# Fitting a nanobody to a cupin barrel

A protein surface that mixes charged side chains, hydrophobic patches and exposed backbone is hard to satisfy all at once. Each polar group a binder covers gives up water and needs a new partner, while each nonpolar patch needs a close fit. Here the surface is made of strands and loops of a Cupin 2 conserved barrel domain-containing protein from Nocardiaceae, and the binder is a nanobody.

Target sequence: MTAIARHRLAHARSAPSGRSAETVYGGHEHRLRQTLIALTPGRRLADVPIHGEATVYIMCGRVRLTCRDSHDDAVAGDLVTIPAAHPPRVEALVESVLVLTVAKPS

Starting nanobody: EVQLVESGGGLVQTGDSLRLSCAASGSTGEFLSMAWFRQAPGKQRELVARVYLYGRTEYADFAKVRFTISRDTAKQTVYLQMSSLRPEDTAVYYCAVFDPFNDYWGQGTQVTVSS

Every structure and binding outcome below is computed, and none has been measured. Residues are numbered sequentially along each chain, not by an antibody scheme. Each mutant is made from the current lead, the best design so far, and compared with it.

## The binding loops

The first change is V97G, in the nanobody's CDR3 loop. The starting design has no reliable placement on the target, so Val97 has no known partner. The mutant is predicted to diminish binding and is dropped. It too lacks a reliable pose, though glycine may make the loop floppier.

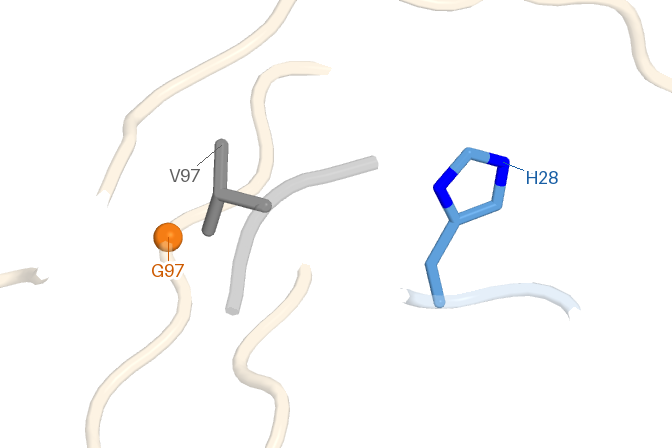
V97G near target His28, with the old side chain gray, the new one orange and target residues blue. Only one of the repeated predictions is pictured each time, with dashes for its possible hydrogen bonds; the text follows the consensus of the predictions, so the two can differ.

Y52F and L53F come together in CDR2, where neither Tyr52 nor Leu53 has an established contact. Predicted binding diminishes, and the starting design stays. Removing a hydroxyl and adding a ring makes the loop more hydrophobic, but no dependable complex emerges to explain the result.

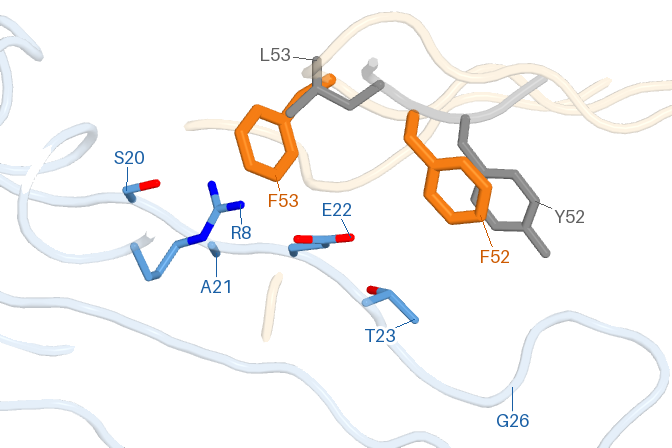
Y52F and L53F, with target Arg8, Ser20 to Thr23 and Gly26.

N102L swaps the amide of CDR3's Asn102, whose partners are also unknown, for a hydrocarbon of similar size. This is predicted to diminish binding and is not kept. The placement remains uncertain, so no particular contact can be blamed.

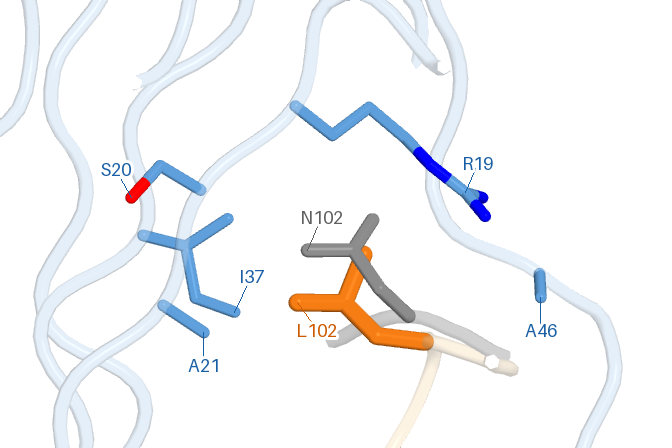
N102L with target Ala21, Ile37 and Ala46, the old binder laid onto the new pose.

The next mutant combines E30D in CDR1 with Y52R in CDR2, again replacing residues with no defined contacts. The pair is predicted to boost binding and becomes the current lead. A credible pose now appears, in which Arg52 hydrogen-bonds to the backbone of target Gly26 and Asp30 makes no consistent contact. Arginine's long hydrogen-bond donor suits an exposed loop carbonyl, although neither change is tested alone.

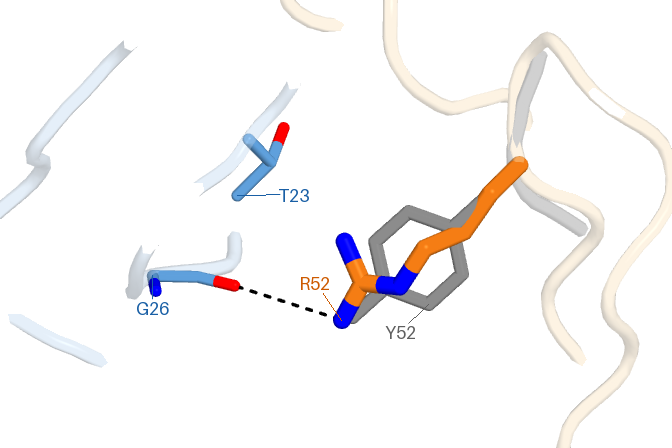
Y52R with target Thr23 and Gly26.

## Contacts with the target's backbone and polar side chains

V97L and N102Q each lengthen a CDR3 side chain by one carbon. Val97 hydrogen-bonds through its backbone to target His28, and Asn102 bonds to the backbone of target Pro49. Together they are predicted to diminish binding sharply, so the lead stands. The pose is no longer reliable, and this mutant cannot tell us which change is responsible.

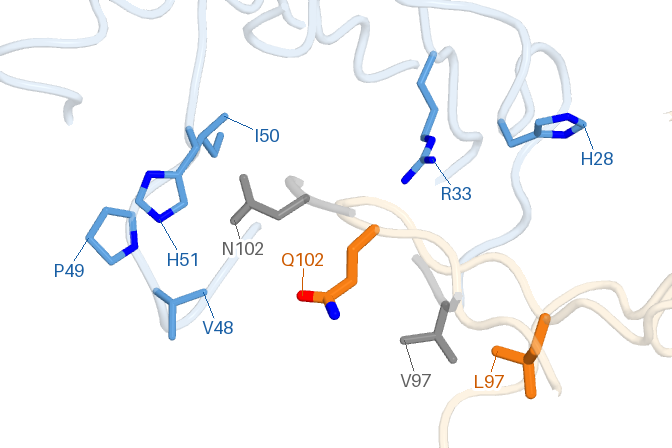
V97L and N102Q, with target His28, Arg33 and Val48 to His51.

R52Y restores the original tyrosine and is paired with D99N in CDR3. Arg52 holds the backbone of target Gly26, while Asp99 only grazes target Arg33. The prediction is diminished binding, and both changes are discarded. No clear pose survives, plausibly in part because tyrosine cannot reproduce arginine's reach to that backbone.

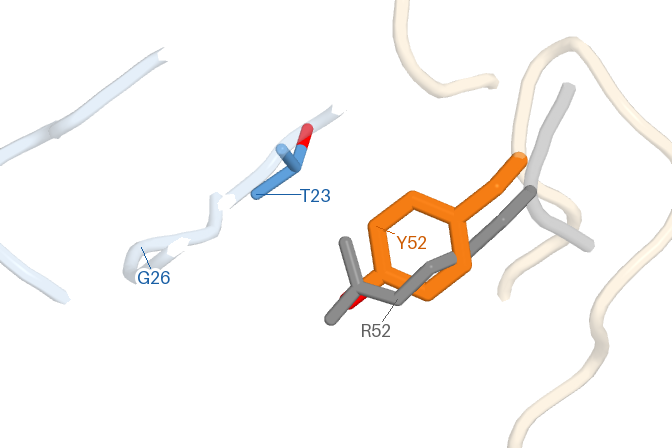
R52Y with target Thr23 and Gly26.

D99N alone removes the charge of Asp99, at the fringe of target Arg33. It is also predicted to diminish binding and is set aside. Asn99 makes a backbone hydrogen bond to Arg33, but the nanobody's Asp103 loses its bond to target His28. A negative charge near arginine may help even with little direct contact. Since this mutant keeps a pose, R52Y probably contributed to its loss in the previous one.

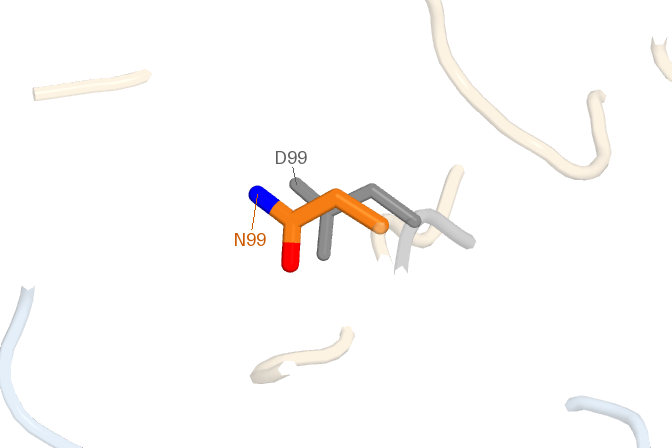
D99N, with no target residue close enough to be drawn.

L32F in CDR1 is combined with Y54F in CDR2. Leu32 rests against target Ala21, and Tyr54 hydrogen-bonds to target Arg8 and the Ala21 backbone. Predicted binding diminishes steeply, leaving the lead as it was. The model cannot place this mutant with confidence. Phe54 lacks the hydroxyl for those bonds and Phe32 may crowd the strand, so either could be at fault.

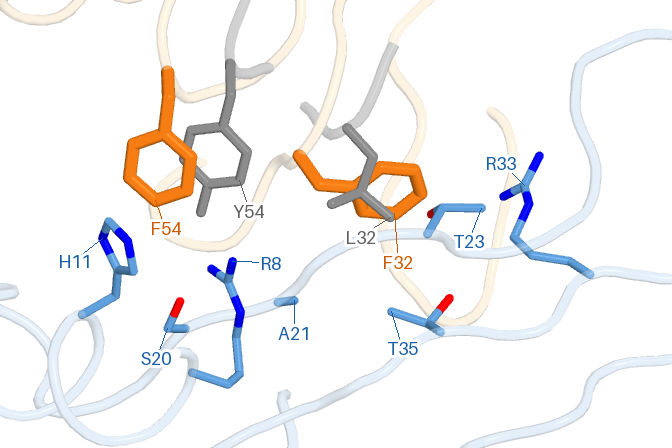
L32F and Y54F, with target residues including Arg8, Ala21, Thr23 and Thr35.

N102Q now comes alone, extending the amide that bonds to the backbone of target Pro49. It is predicted to diminish binding severely and is rejected. The pose dissolves, as it did when V97L accompanied this change. In this lead, the longer side chain may not fit the spacing between the two loops.

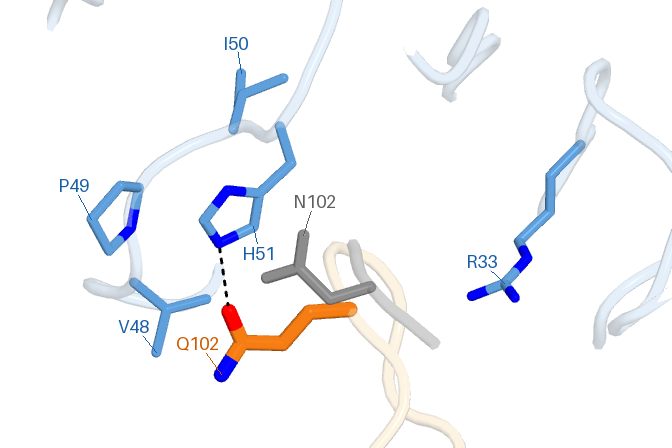
N102Q with target Arg33 and Val48 to His51.

## CDR3 along His28, Arg33 and His51

F98Y adds a hydroxyl to the nanobody's Phe98, which lies against target Gly27, His28 and Arg33. The change is predicted to boost binding, and it enters the current lead. Tyr98 keeps that packing and adds a hydrogen bond to target Thr23. The likely benefit is a new polar anchor at no cost to the ring's fit.

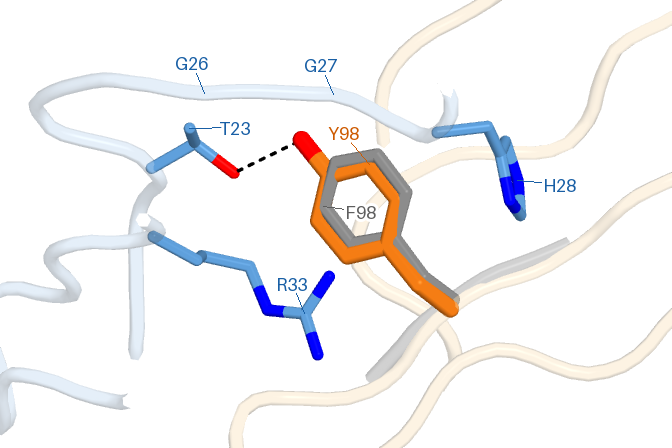
F98Y with target Thr23, Gly26 to His28 and Arg33.

Next door, V97L alone replaces the valine whose backbone bonds to target His28. Binding is predicted to diminish, so valine stays. Leu97 makes the same bond, and the contacts therefore do not explain the difference. Valine branches close to the backbone and may hold an extended conformation better than either leucine or glycine.

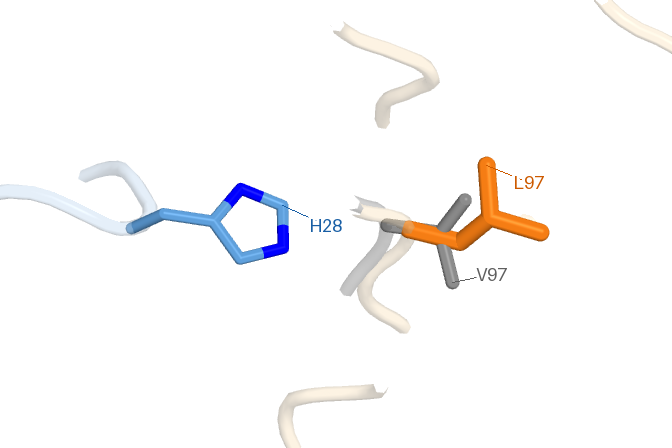
V97L with target His28.

N102Q is tried with Tyr98 in place, where Asn102 bonds to the backbones of target Pro49 and His51. This time it is predicted to boost binding, and the mutant becomes the current lead. Gln102 keeps the Pro49 bond and lies against His51. Nearby, the nanobody's Pro100 gains a backbone hydrogen bond to target Arg33, and its Phe101 pairs backbone to backbone with His51. Only F98Y separates this background from the one in which N102Q alone lost the pose, so Tyr98 may seat the loop in a way that accommodates glutamine.

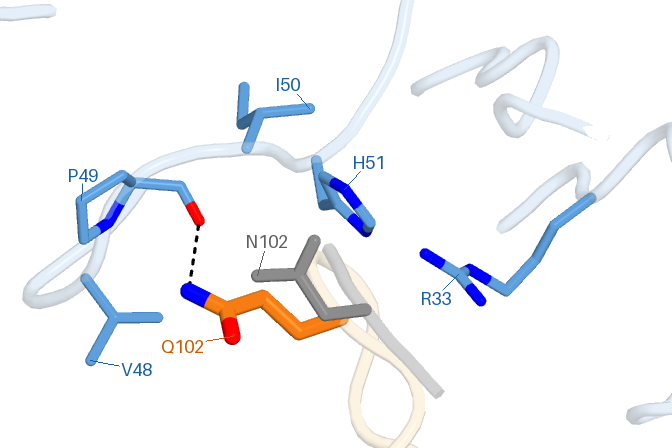
N102Q beside target Arg33, Val48, Pro49, Ile50 and His51.

V97L returns in this lead, where the Val97 backbone still bonds to target His28. A large drop in binding is predicted, and the change is again left out. The His28 bond persists, but the nanobody's Pro100 loses its backbone bond to target Arg33. Leucine may shift the loop enough to be felt several residues away.

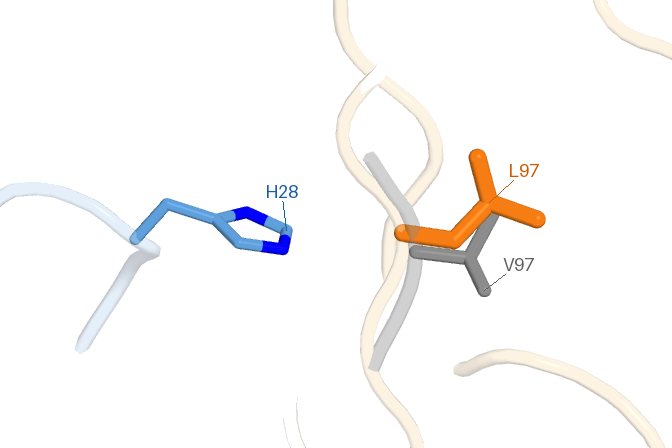
V97L beside target His28.

D103P replaces a CDR3 aspartate that forms salt bridges with target Arg33 and Lys104 and packs against Lys104 and His28. The mutant is predicted to diminish binding greatly and is not carried forward. It has no dependable pose. Proline removes the charge and also constrains the backbone, and both effects could matter.

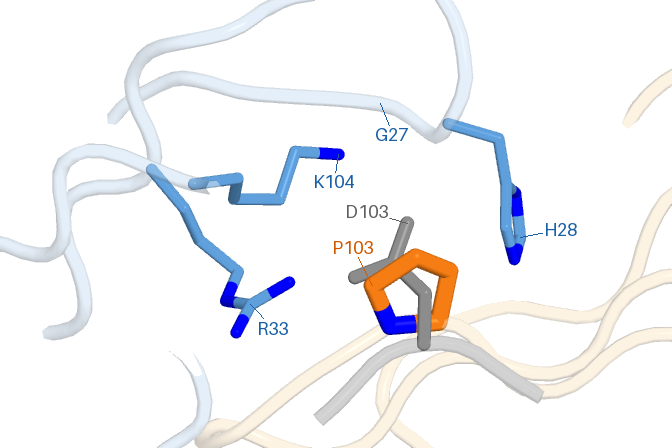
D103P with target Gly27, His28, Arg33 and Lys104, the mutant laid onto the earlier design's pose.

Y98D trades a ring for a small acid. The nanobody's Tyr98 hydrogen-bonds to target Thr23 and covers Gly27, His28 and Arg33. The swap is predicted to boost binding, giving a new current lead. Asp98 gives up Thr23 and Gly27 but stays against His28 and forms a salt bridge with Arg33. The nanobody's Leu32 also gains packing against target Glu22 and Thr35, and its Tyr104 gains a backbone bond to His28. Pairing with the arginine's charge seems to be worth more than covering it with a ring, and the smaller side chain may let the surfaces settle closer.

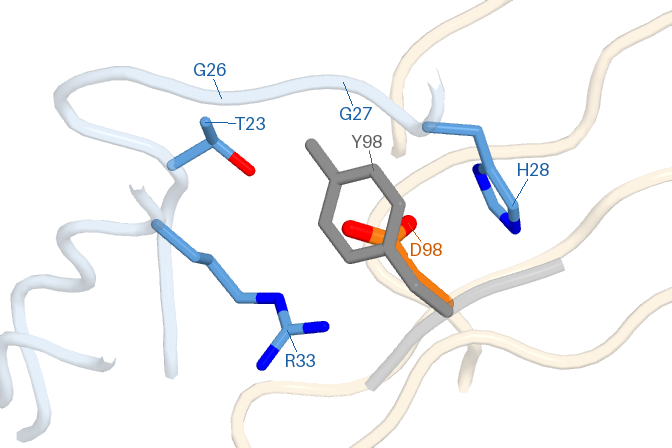
Y98D with target Thr23, Gly26 to His28 and Arg33.

D103G strips away the nanobody side chain that touches target His28 and bridges Arg33 and Lys104. Predicted binding diminishes markedly, and Asp103 is retained. Gly103 only brushes His28 and Arg33. The nanobody's Pro100 also loses its bond to Arg33, and Gln102 lets go of target Pro49 and His51. With both proline and glycine faring poorly, the carboxylate looks like an anchor for the surrounding loop.

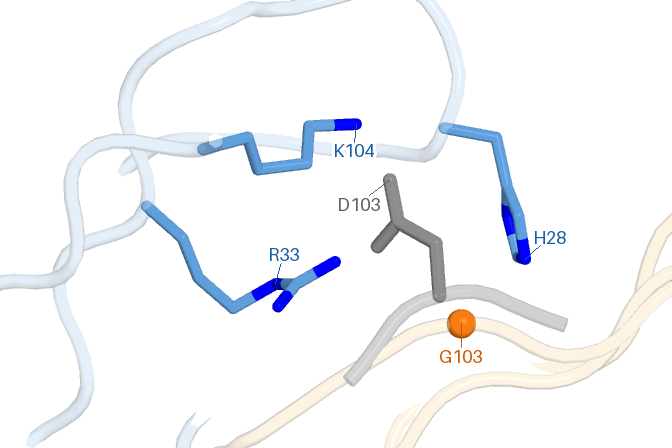
D103G with target His28, Arg33 and Lys104.

Q102D puts a shorter, charged side chain in place of Gln102, which bonds to the backbone of target Pro49 and rests on His51. Predicted binding is essentially unchanged, so the lead keeps glutamine. Asp102 packs against His51 and hydrogen-bonds to it in place of Pro49, while the nanobody's Phe101 loses a backbone bond to target Arg33. The gain and losses appear to cancel.

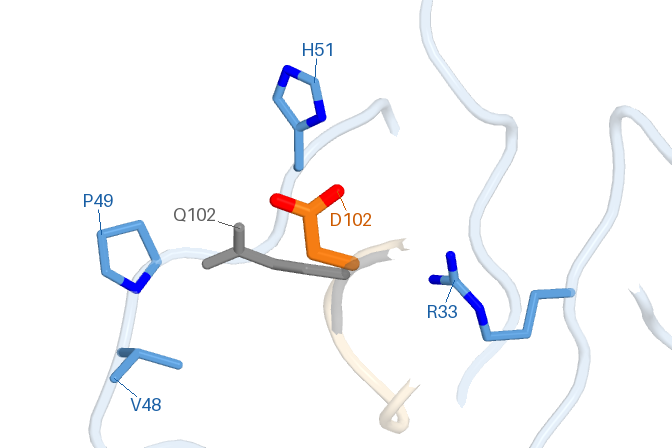
Q102D with target Arg33, Val48, Pro49 and His51.

## Packing against the strands and the His28 loop

L32K and A96R introduce positive charges in CDR1 and CDR3. Leu32 packs against target Ala21, Glu22 and Thr35, and Ala96 against target His28. The pair is predicted to diminish binding heavily, and neither is kept. No reliable pose remains. Lysine might have paired with Glu22, but long charged side chains are probably hard to bury at these close contacts. Their separate effects are unknown.

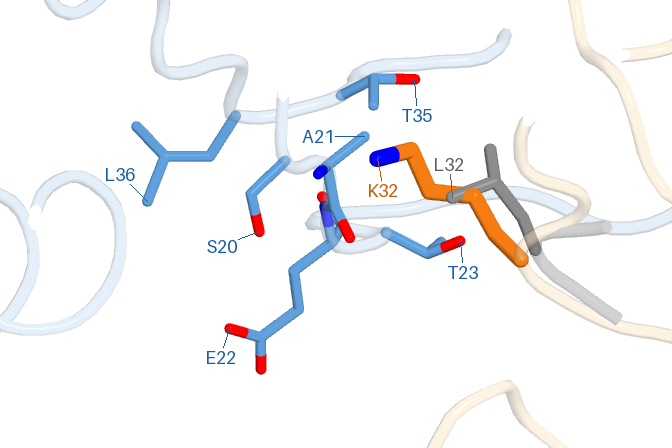
L32K with target Ser20 to Thr23, Thr35 and Leu36, the mutant laid onto the earlier design's pose.

P100R and Y104I both alter CDR3. Pro100 sits against target Thr35 and Ile37 and bonds through its backbone to Arg33, while the Tyr104 backbone bonds to target His28. Here the prediction is much diminished binding, and the lead is unchanged. The mutant has no trustworthy placement. Arg100 would remove proline's rigidity and put a positive charge near Arg33, though Ile104 could also disturb the loop.

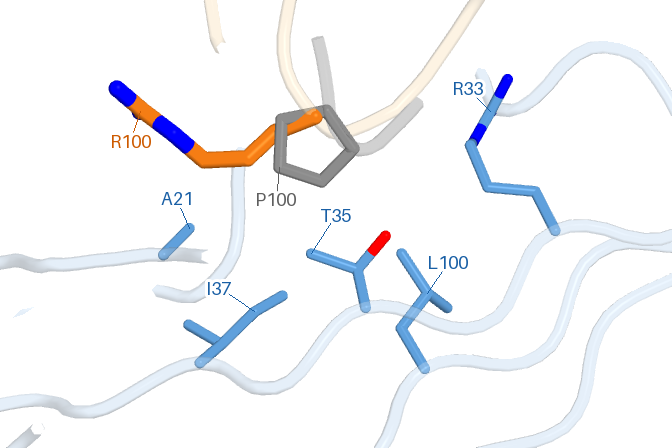
P100R with target Ala21, Arg33, Thr35, Ile37 and Leu100.

## What this target asks of a binder

The best design is the lead produced by Y98D. It differs from the start by E30D, Y52R, F98D and N102Q, has a confidently modelled interface, and is predicted to bind far better.

Final nanobody: EVQLVESGGGLVQTGDSLRLSCAASGSTGDFLSMAWFRQAPGKQRELVARVRLYGRTEYADFAKVRFTISRDTAKQTVYLQMSSLRPEDTAVYYCAVDDPFQDYWGQGTQVTVSS

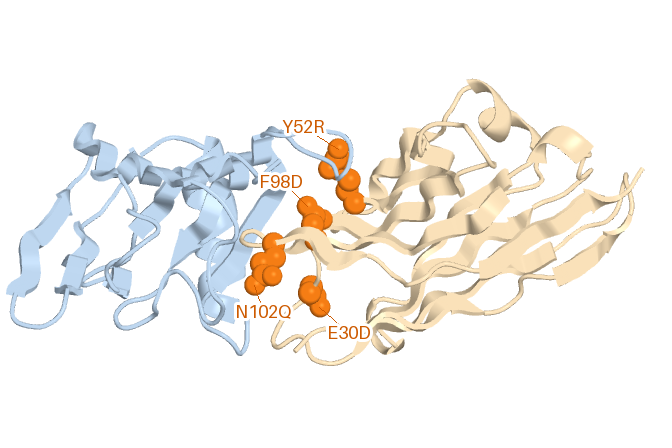
The final complex, with the target pale blue, the nanobody pale orange and the side chains that differ from the start as orange spheres.

The predictions favor an acidic CDR3 facing the target's basic residues. Asp98 pairs with target Arg33, Asp103 bridges Arg33 and Lys104, and Asp99 is preferred to its neutral amide. Position 102 accepts glutamine or aspartate against target His51, although glutamine's value depends on the rest of the loop.

Between these polar residues, the modelled interface uses nonpolar ones. Pro100 meets target Thr35 and Ile37, and Phe101, never varied here, packs among target Leu45, Ala46, Val48, Ile50 and Leu100. Target His28 is enclosed by the nanobody's Phe37, Ala96 and Trp105 and held by the backbones of Val97 and Tyr104. Outside CDR3, Leu32 and Tyr54 lie against the strand bearing target Glu22, Arg52 reaches the Gly26 backbone, and Arg50 forms a salt bridge with target Glu29.

The predictions argue against removing the acid at binder position 103 or replacing Val97 with leucine or glycine. Less certainly, because those changes came in pairs, they disfavor extra bulk or positive charge at positions 32, 96 and 100. They favor a CDR3 that keeps its shape, presents its backbone to the target and sets its acids beside Arg33 and Lys104.